# Reading a nanobody interface with YebF

The target is protein YebF from Enterobacterales.

Target sequence: MNKITLGVAGLALALSAGVAQAQQSEQRVVTIANCEQTTATQLSTMVKNDFLQNRIPRWADDKALLGTSTPVVWVNQDQVTQKGSDWVLKLTVRGTKVDKNYTVNVDCKAGKLEYSHPE

Starting nanobody, numbered sequentially along the chain: QVQLQESGGGLVQAGGSLRLSCTTSGFTGSSGNVSWFRQAPGEEREFVGRIFVMDGSTRYADSVKGRFTISRDNAKNTFYLQMNSLKTEDTAVYYCAAFDSRIGRIYWGQGTQVTVSS

Here is the predicted structure of the unmutated complex.
Amino acid sequence: MNKITLGVAGLALALSAGVAQAQQSEQRVVTIANCEQTTATQLSTMVKNDFLQNRIPRWADDKALLGTSTPVVWVNQDQVTQKGSDWVLKLTVRGTKVDKNYTVNVDCKAGKLEYSHPE
Amino acid sequence: QVQLQESGGGLVQAGGSLRLSCTTSGFTGSSGNVSWFRQAPGEEREFVGRIFVMDGSTRYADSVKGRFTISRDNAKNTFYLQMNSLKTEDTAVYYCAAFDSRIGRIYWGQGTQVTVSS
């Protein structure tokens, strides 16, 4: 039985936490509140708000591509599909440099969604 | 382009086990998700379970929770559905589906038949 003596790692923990958060904030899978009882319109609004408030300000490459951290975003309801607690929707995103689409797969029961890269 | 091929279906007695495979080509293993669905005759396709590639987390339908497990073999580009304690109600065509987050597309396999006899 090997005992590992843990050294003083207080400063490393703080720096590691900061780096881990930055790496995860650029990931396309995000945790959201359980959305099992939402309508298509409510879900579209939730995803639009998450994109604008939490994702695009942190996604440096996407922000640079679009030319702004405050693009115009909308969802065409004809492009929203649902199977049980699973949704697929498309964000249409207008930047100052270019317009892009994002496909979003939402798993409402897991409380997770995944964004595509800009299309 | 992404292609998916299910295999491992067949006839099994109730209480038995079966492992399905979903072999992928063109699906990069850094992001996206892979899901299993099933469809019995005359019914709509039903969610079974999902694995999120980035963090390995899984979710299962209540009807299979505790009995079914999804796993991945990165070296073989293959996702598995391990089905234990099978019931006759589990009889269906099983499909895998992959969300390729790189290009925003969902791809489906052709399906594999699972038949659970009493």

Every structure and binding effect described here is computed, not measured.

## CDR2 and the neighbouring loops

The first variant combines R50H and G104N. The nanobody's R50 forms salt bridges with target D86 and D107, and its G104 backbone hydrogen-bonds to target T103. Is this pair favourable for binding?

Prediction: No, unfavourable. The variant cannot be placed reliably on YebF, so the starting design remains the current lead. Histidine, shorter than arginine and mostly uncharged, may serve the aspartates poorly, though either mutation could be responsible.

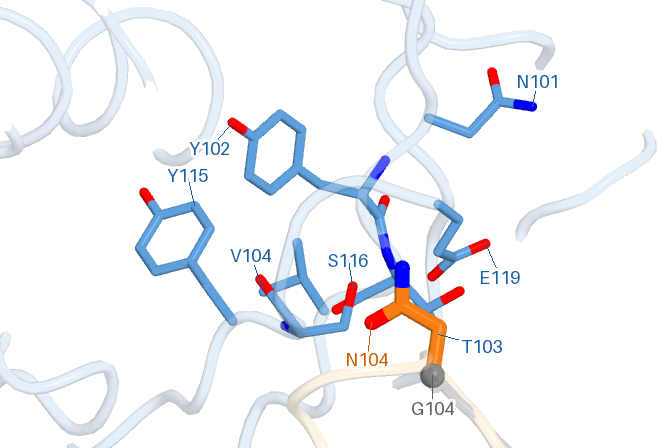
G104N overlaid on the earlier pose, with the old residue gray, the new one orange, and target residues including T103 and S116 blue. These views use one predicted model apiece and draw its polar contacts as dashes; a bond that most other predictions lack is treated as absent in the text.

M54Y replaces a CDR2 methionine that rests against target Q27. Is binding better afterwards, or not?

Prediction: Better, yes, and this becomes the current lead. Tyrosine lies against the same glutamine, so the contacts do not explain the gain.

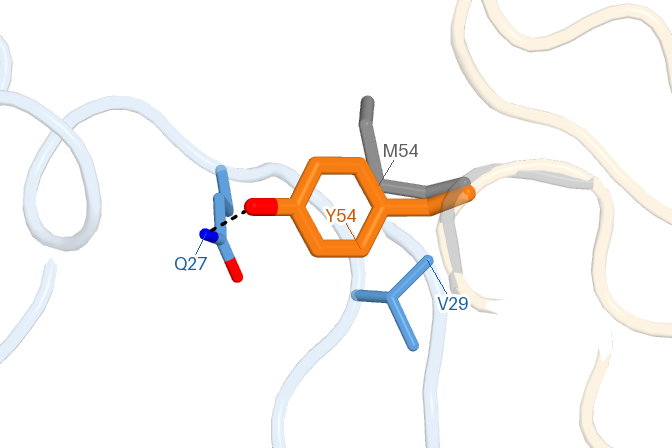
M54Y beside target Q27 and V29.

Now take D55Q with R59N. Binder D55 pairs with target K112, while R59 bridges to target D107 and lies along K109 and A110. If these were the only differences, would binding stay the same?

Prediction: No, it would fall sharply. No dependable pose emerges. Both mutations replace a charge with a neutral amide, probably weakening the match to oppositely charged partners.

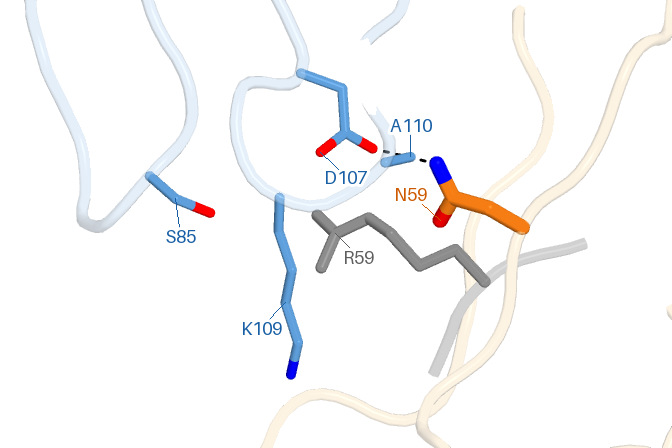
R59N with target S85, D107, K109 and A110.

## Around target N105 and E114

Consider S31I with F99Y. In CDR1, S31 only grazes target E114; in CDR3, F99 sits against target T103, N105, E114 and S116. Would you call this change favourable?

Prediction: Yes, favourable, and both mutations are carried forward. I31 has no lasting target contact, and Y99 keeps target N105 and E114. Elsewhere, binder Y54 reaches target V29, R59 gains a salt bridge to target D86, and R102 pairs backbones with target H117, while binder G32, N33 and G104 lose hydrogen bonds. The benefit may come from this wider resettling.

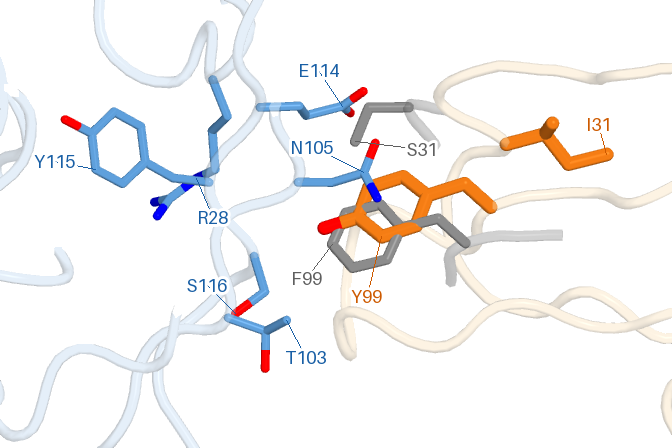
F99Y and S31I with target residues including N105 and E114.

G32S and N33M alter CDR1, where both original residues now just brush target E114, and N33 also skims target N105. Does binding improve, or not?

Prediction: It does not; it is worse. With the binding geometry uncertain, we can only suspect that glycine's flexibility or asparagine's polarity matters more than these faint contacts suggest.

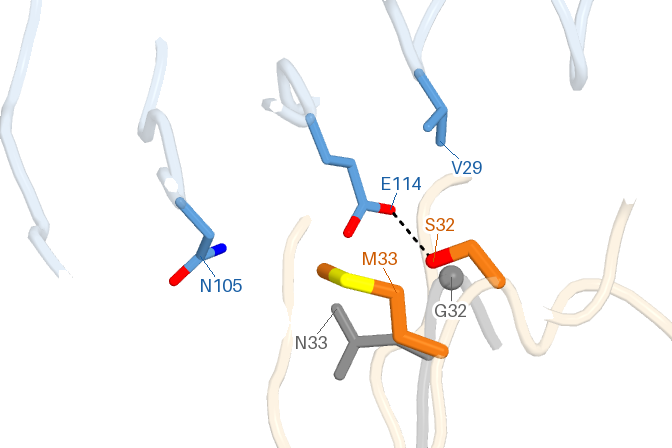
N33M and G32S near target V29, N105 and E114.

Next, G32S comes with R102K. Binder G32 is marginally in contact with target E114, while R102 leans on target H117 and hydrogen-bonds to it, backbone to backbone. Would binding remain the same?

Prediction: No, it would decrease greatly, and no trustworthy pose is found. Lysine keeps the charge and could make the same backbone bond, so arginine's shape may matter. Alternatively, G32S may harm both variants that carry it.

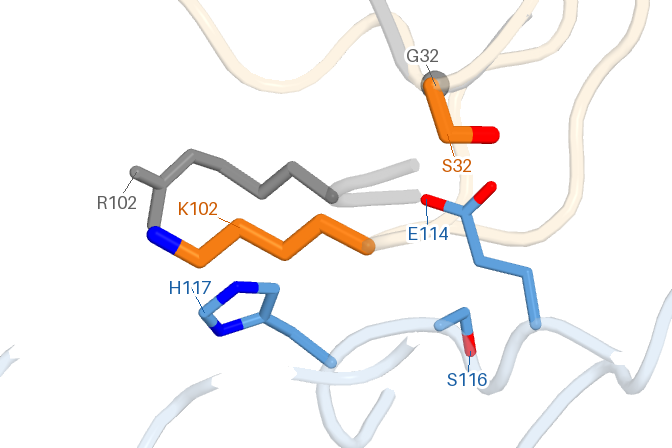
R102K and G32S overlaid on the earlier pose, with target E114, S116 and H117.

## The CDR2 and CDR3 faces

F52L and Y99K each remove a ring. Binder F52 covers target D107, A110 and K112, and Y99 meets target N105 and E114. Could you say whether the pair favours binding?

Prediction: No, it is strongly unfavourable. The complex is too uncertain to read contacts from. Leucine may fail to replace the broad face of F52, but the two mutations are not separated here.

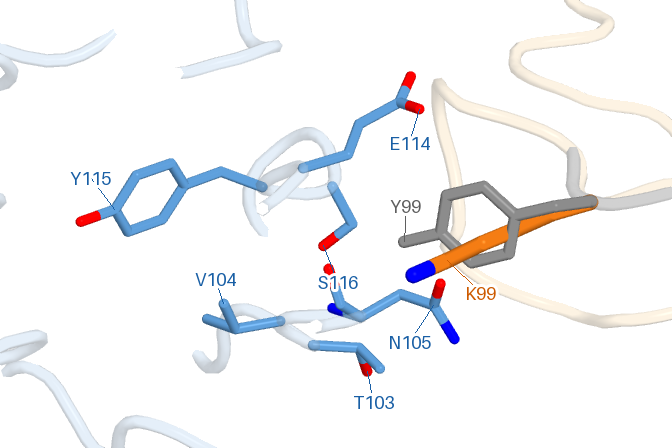
Y99K overlaid on the earlier pose, near target T103, N105 and E114.

R50H and R59Y replace the binder arginines that both bridge to target D86 and D107, with R59 also lying against target K109 and A110. Is binding better, or not?

Prediction: No, it is far worse, with no settled placement on YebF. A likely cause is that the target's aspartates lose their positive partners.

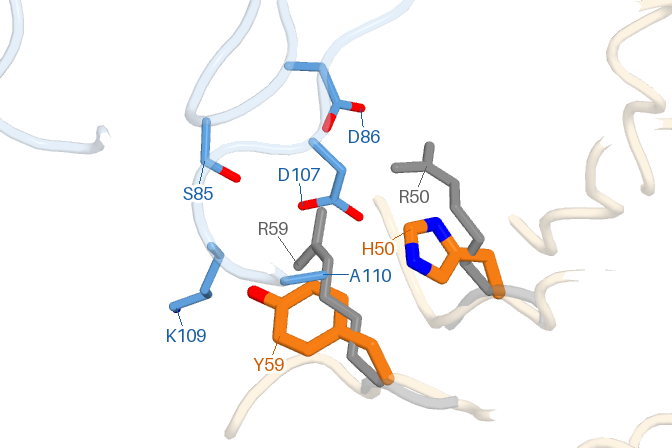
R59Y and R50H overlaid on the earlier pose, with target D86, D107 and K109.

Y54S shrinks the binder tyrosine resting on target Q27 and V29. With this as the only difference, would binding remain the same?

Prediction: Yes, about the same, and the current lead keeps Y54. Serine touches V29 but not Q27, and binder S101 stops nestling against target E114. Evidently the earlier gain over methionine need not depend on a ring.

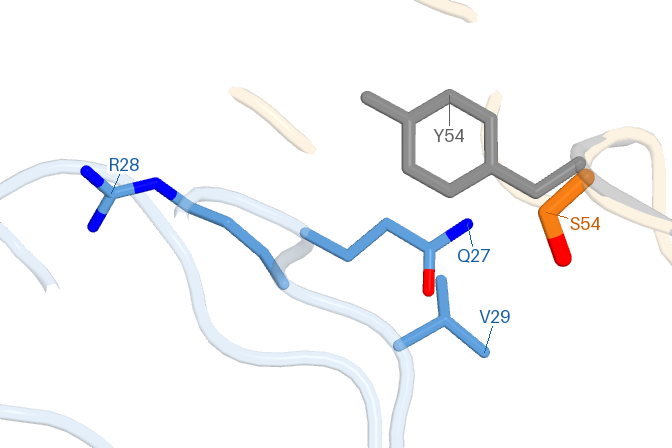
Y54S beside target Q27, R28 and V29.

R50F and S101R remove one arginine and add another. Binder R50 pairs with target D86 and D107, while S101 touches and hydrogen-bonds to target E114. Is the exchange favourable?

Prediction: No, markedly unfavourable, and the variant has no convincing pose. Phenylalanine cannot form salt bridges, and arginine may be too bulky at 101 despite the nearby glutamate.

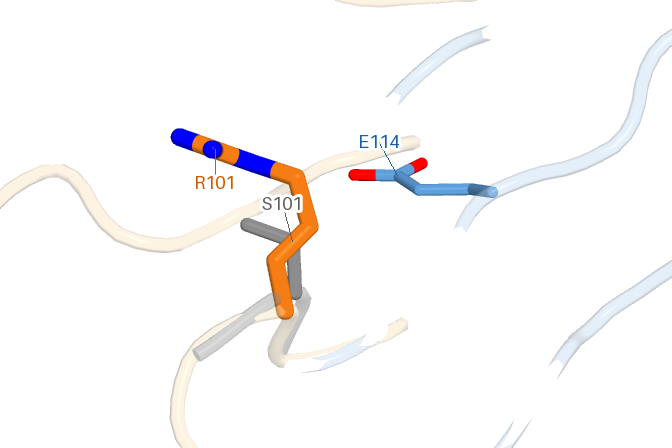
S101R overlaid on the earlier pose, beside target E114.

## CDR3 and its surroundings

G104Y puts a large ring on a binder residue that only skims target T103 and S116. Is binding better for it, or not?

Prediction: No, much worse. The new contacts cannot be assigned reliably, but this mutation stands alone. The loop probably needs glycine's small size or backbone freedom.

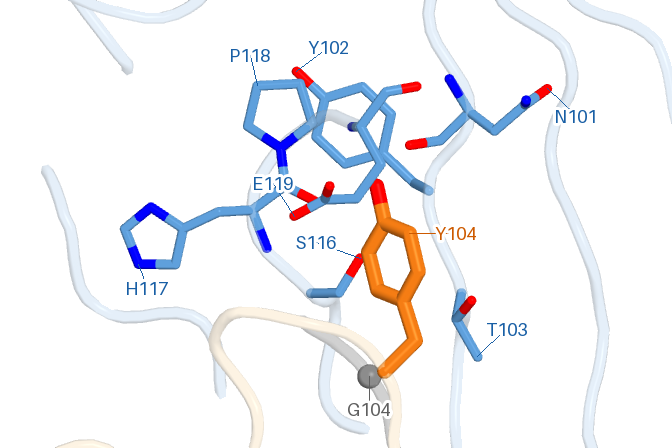
G104Y overlaid on the earlier pose, near target T103, S116 and E119.

Now pair Y99K with I106Y. Binder Y99 lies against target N105 and E114, while I106 hardly reaches N105. Would binding be unchanged?

Prediction: No, it would increase greatly, making this the current lead. K99 keeps both contacts and adds a salt bridge to E114, while Y106 stays peripheral. Binder F52 gains contact with target E114 as S101 loses its packing there, and the G104 backbone bonds to target N105. Charge pairing plausibly helps, although I106Y may contribute. The earlier setback with Y99K therefore seems to depend on the accompanying residues.

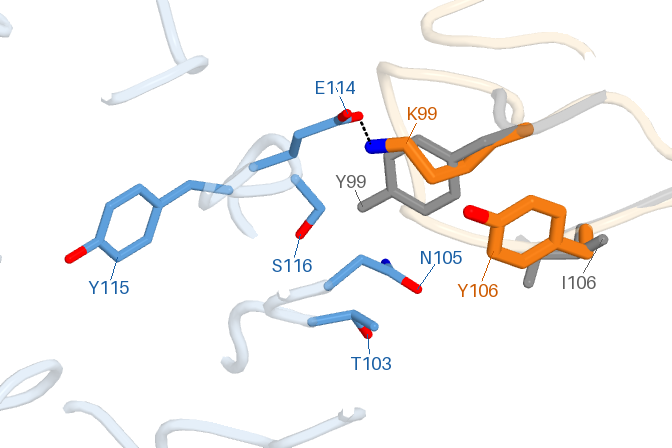
Y99K and I106Y with target T103, N105 and E114.

D55E lengthens the binder's acidic partner for target K112, and R102T shortens the residue that lies against target H117 and bonds to its backbone. Are these favourable changes?

Prediction: No, together they are very unfavourable, leaving the pose unresolved. Glutamate might misplace the charge, or branched threonine might disturb the backbone pairing.

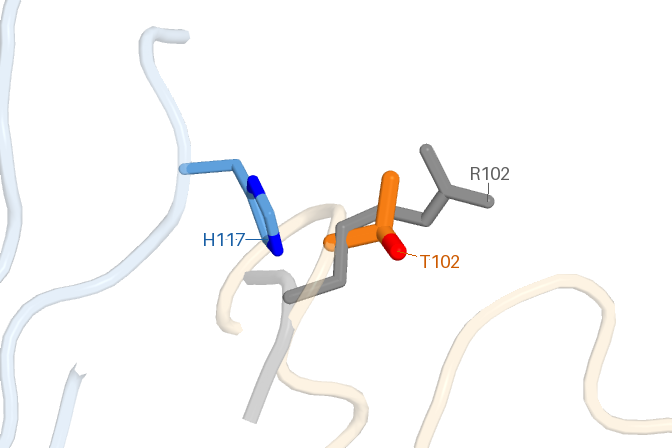
R102T beside target H117.

K99L comes with I103N. Binder K99 touches target N105 and forms a salt bridge with E114, while I103 lightly brushes target T103, S116 and E119. Is binding better, or not?

Prediction: Better, yes, and both mutations enter the current lead. L99 keeps the packing without the salt bridge, and N103 remains marginal. Binder N33 gains a hydrogen bond to target E114, while R59 comes close to the like-charged target K109. A charge at 99 thus appears dispensable; leucine's fit or a more polar residue at 103 could explain the gain.

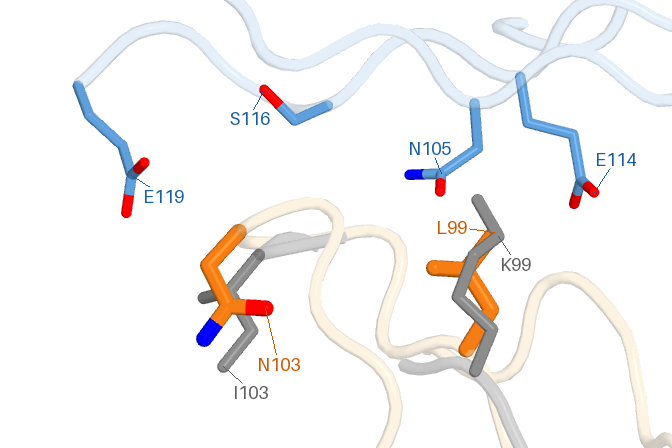
K99L and I103N with target N105, E114, S116 and E119.

## The CDR2 rim and the target strands

Y54F removes the hydroxyl from the binder ring that contacts target Q27 and V29. Would binding hold steady?

Prediction: Yes, roughly, so Y54 stays. Phenylalanine retains Q27 and loses V29, suggesting that neither the hydroxyl nor that valine contact is essential.

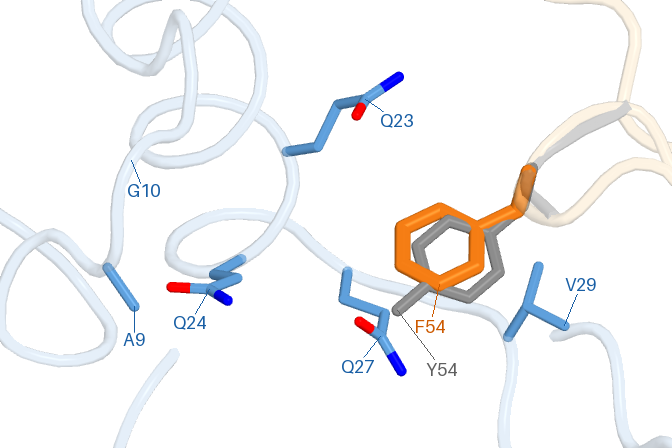
Y54F with target residues including Q27 and V29.

S57Y and L99F add rings where binder S57 grazes target K112 and L99 rests on target N105 and E114. Would you judge this favourable?

Prediction: No, heavily unfavourable. Y57 settles against target A110 and K112, F99 keeps leucine's partners, and binder Y106 now touches and hydrogen-bonds to target N105. However, binder F52 loses target E114, and R102 loses its backbone bond to target H117. The added bulk may shift the nanobody away from more useful interactions.

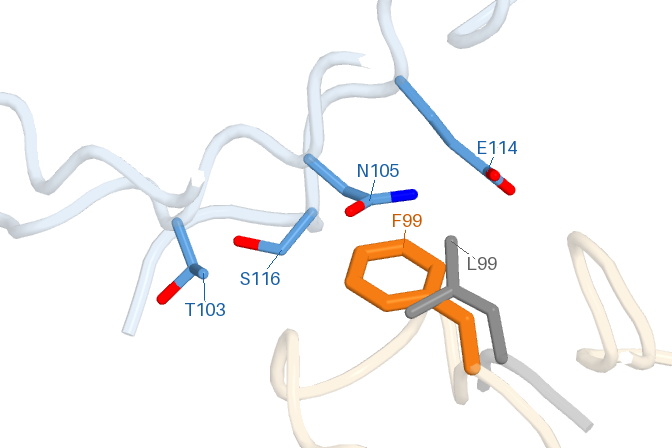
L99F with target T103, N105, E114 and S116.

## What YebF asks of a binder

The best design overall carries S31I, M54Y, F99L, I103N and I106Y. It is predicted to bind far better than the start, with a confidently modelled interface.

Final sequence: QVQLQESGGGLVQAGGSLRLSCTTSGFTGSIGNVSWFRQAPGEEREFVGRIFVYDGSTRYADSVKGRFTISRDNAKNTFYLQMNSLKTEDTAVYYCAALDSRNGRYYWGQGTQVTVSS

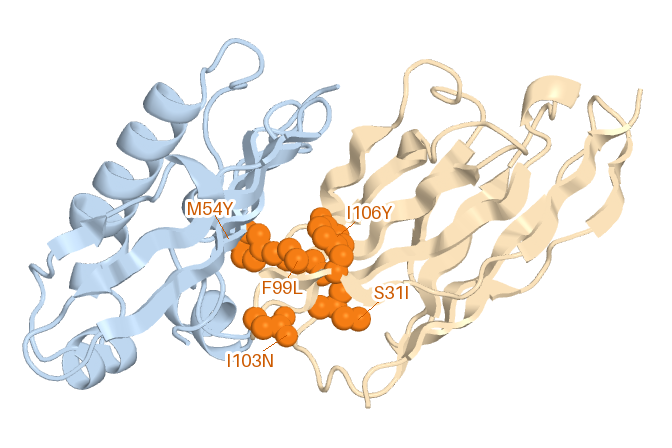
The whole final complex, with YebF pale blue, the nanobody pale orange, and side chains that differ from the start as orange spheres.

The predictions favour a charge-matched CDR2: arginines at binder 50 and 59 facing target D86 and D107, aspartate at 55 facing target K112, and F52 lying across the adjoining surface. Every variant altering these fares worse, though each carries two mutations. Binder position 54 is more forgiving, with tyrosine preferred to methionine and about level with serine or phenylalanine.

In CDR3, they favour backbone pairing of S101 and R102 with target H117, and glycine at 104. Against target N105 and E114, the strongest predicted designs place a non-aromatic side chain, leucine or lysine, at binder 99, always alongside Y106. In CDR1, they favour keeping G32 and the N33 that hydrogen-bonds to target E114.

They argue against neutralising the CDR2 charges, putting bulk at binder 104, or adding rings at 57 and 99 together, even when such a change brings new contacts.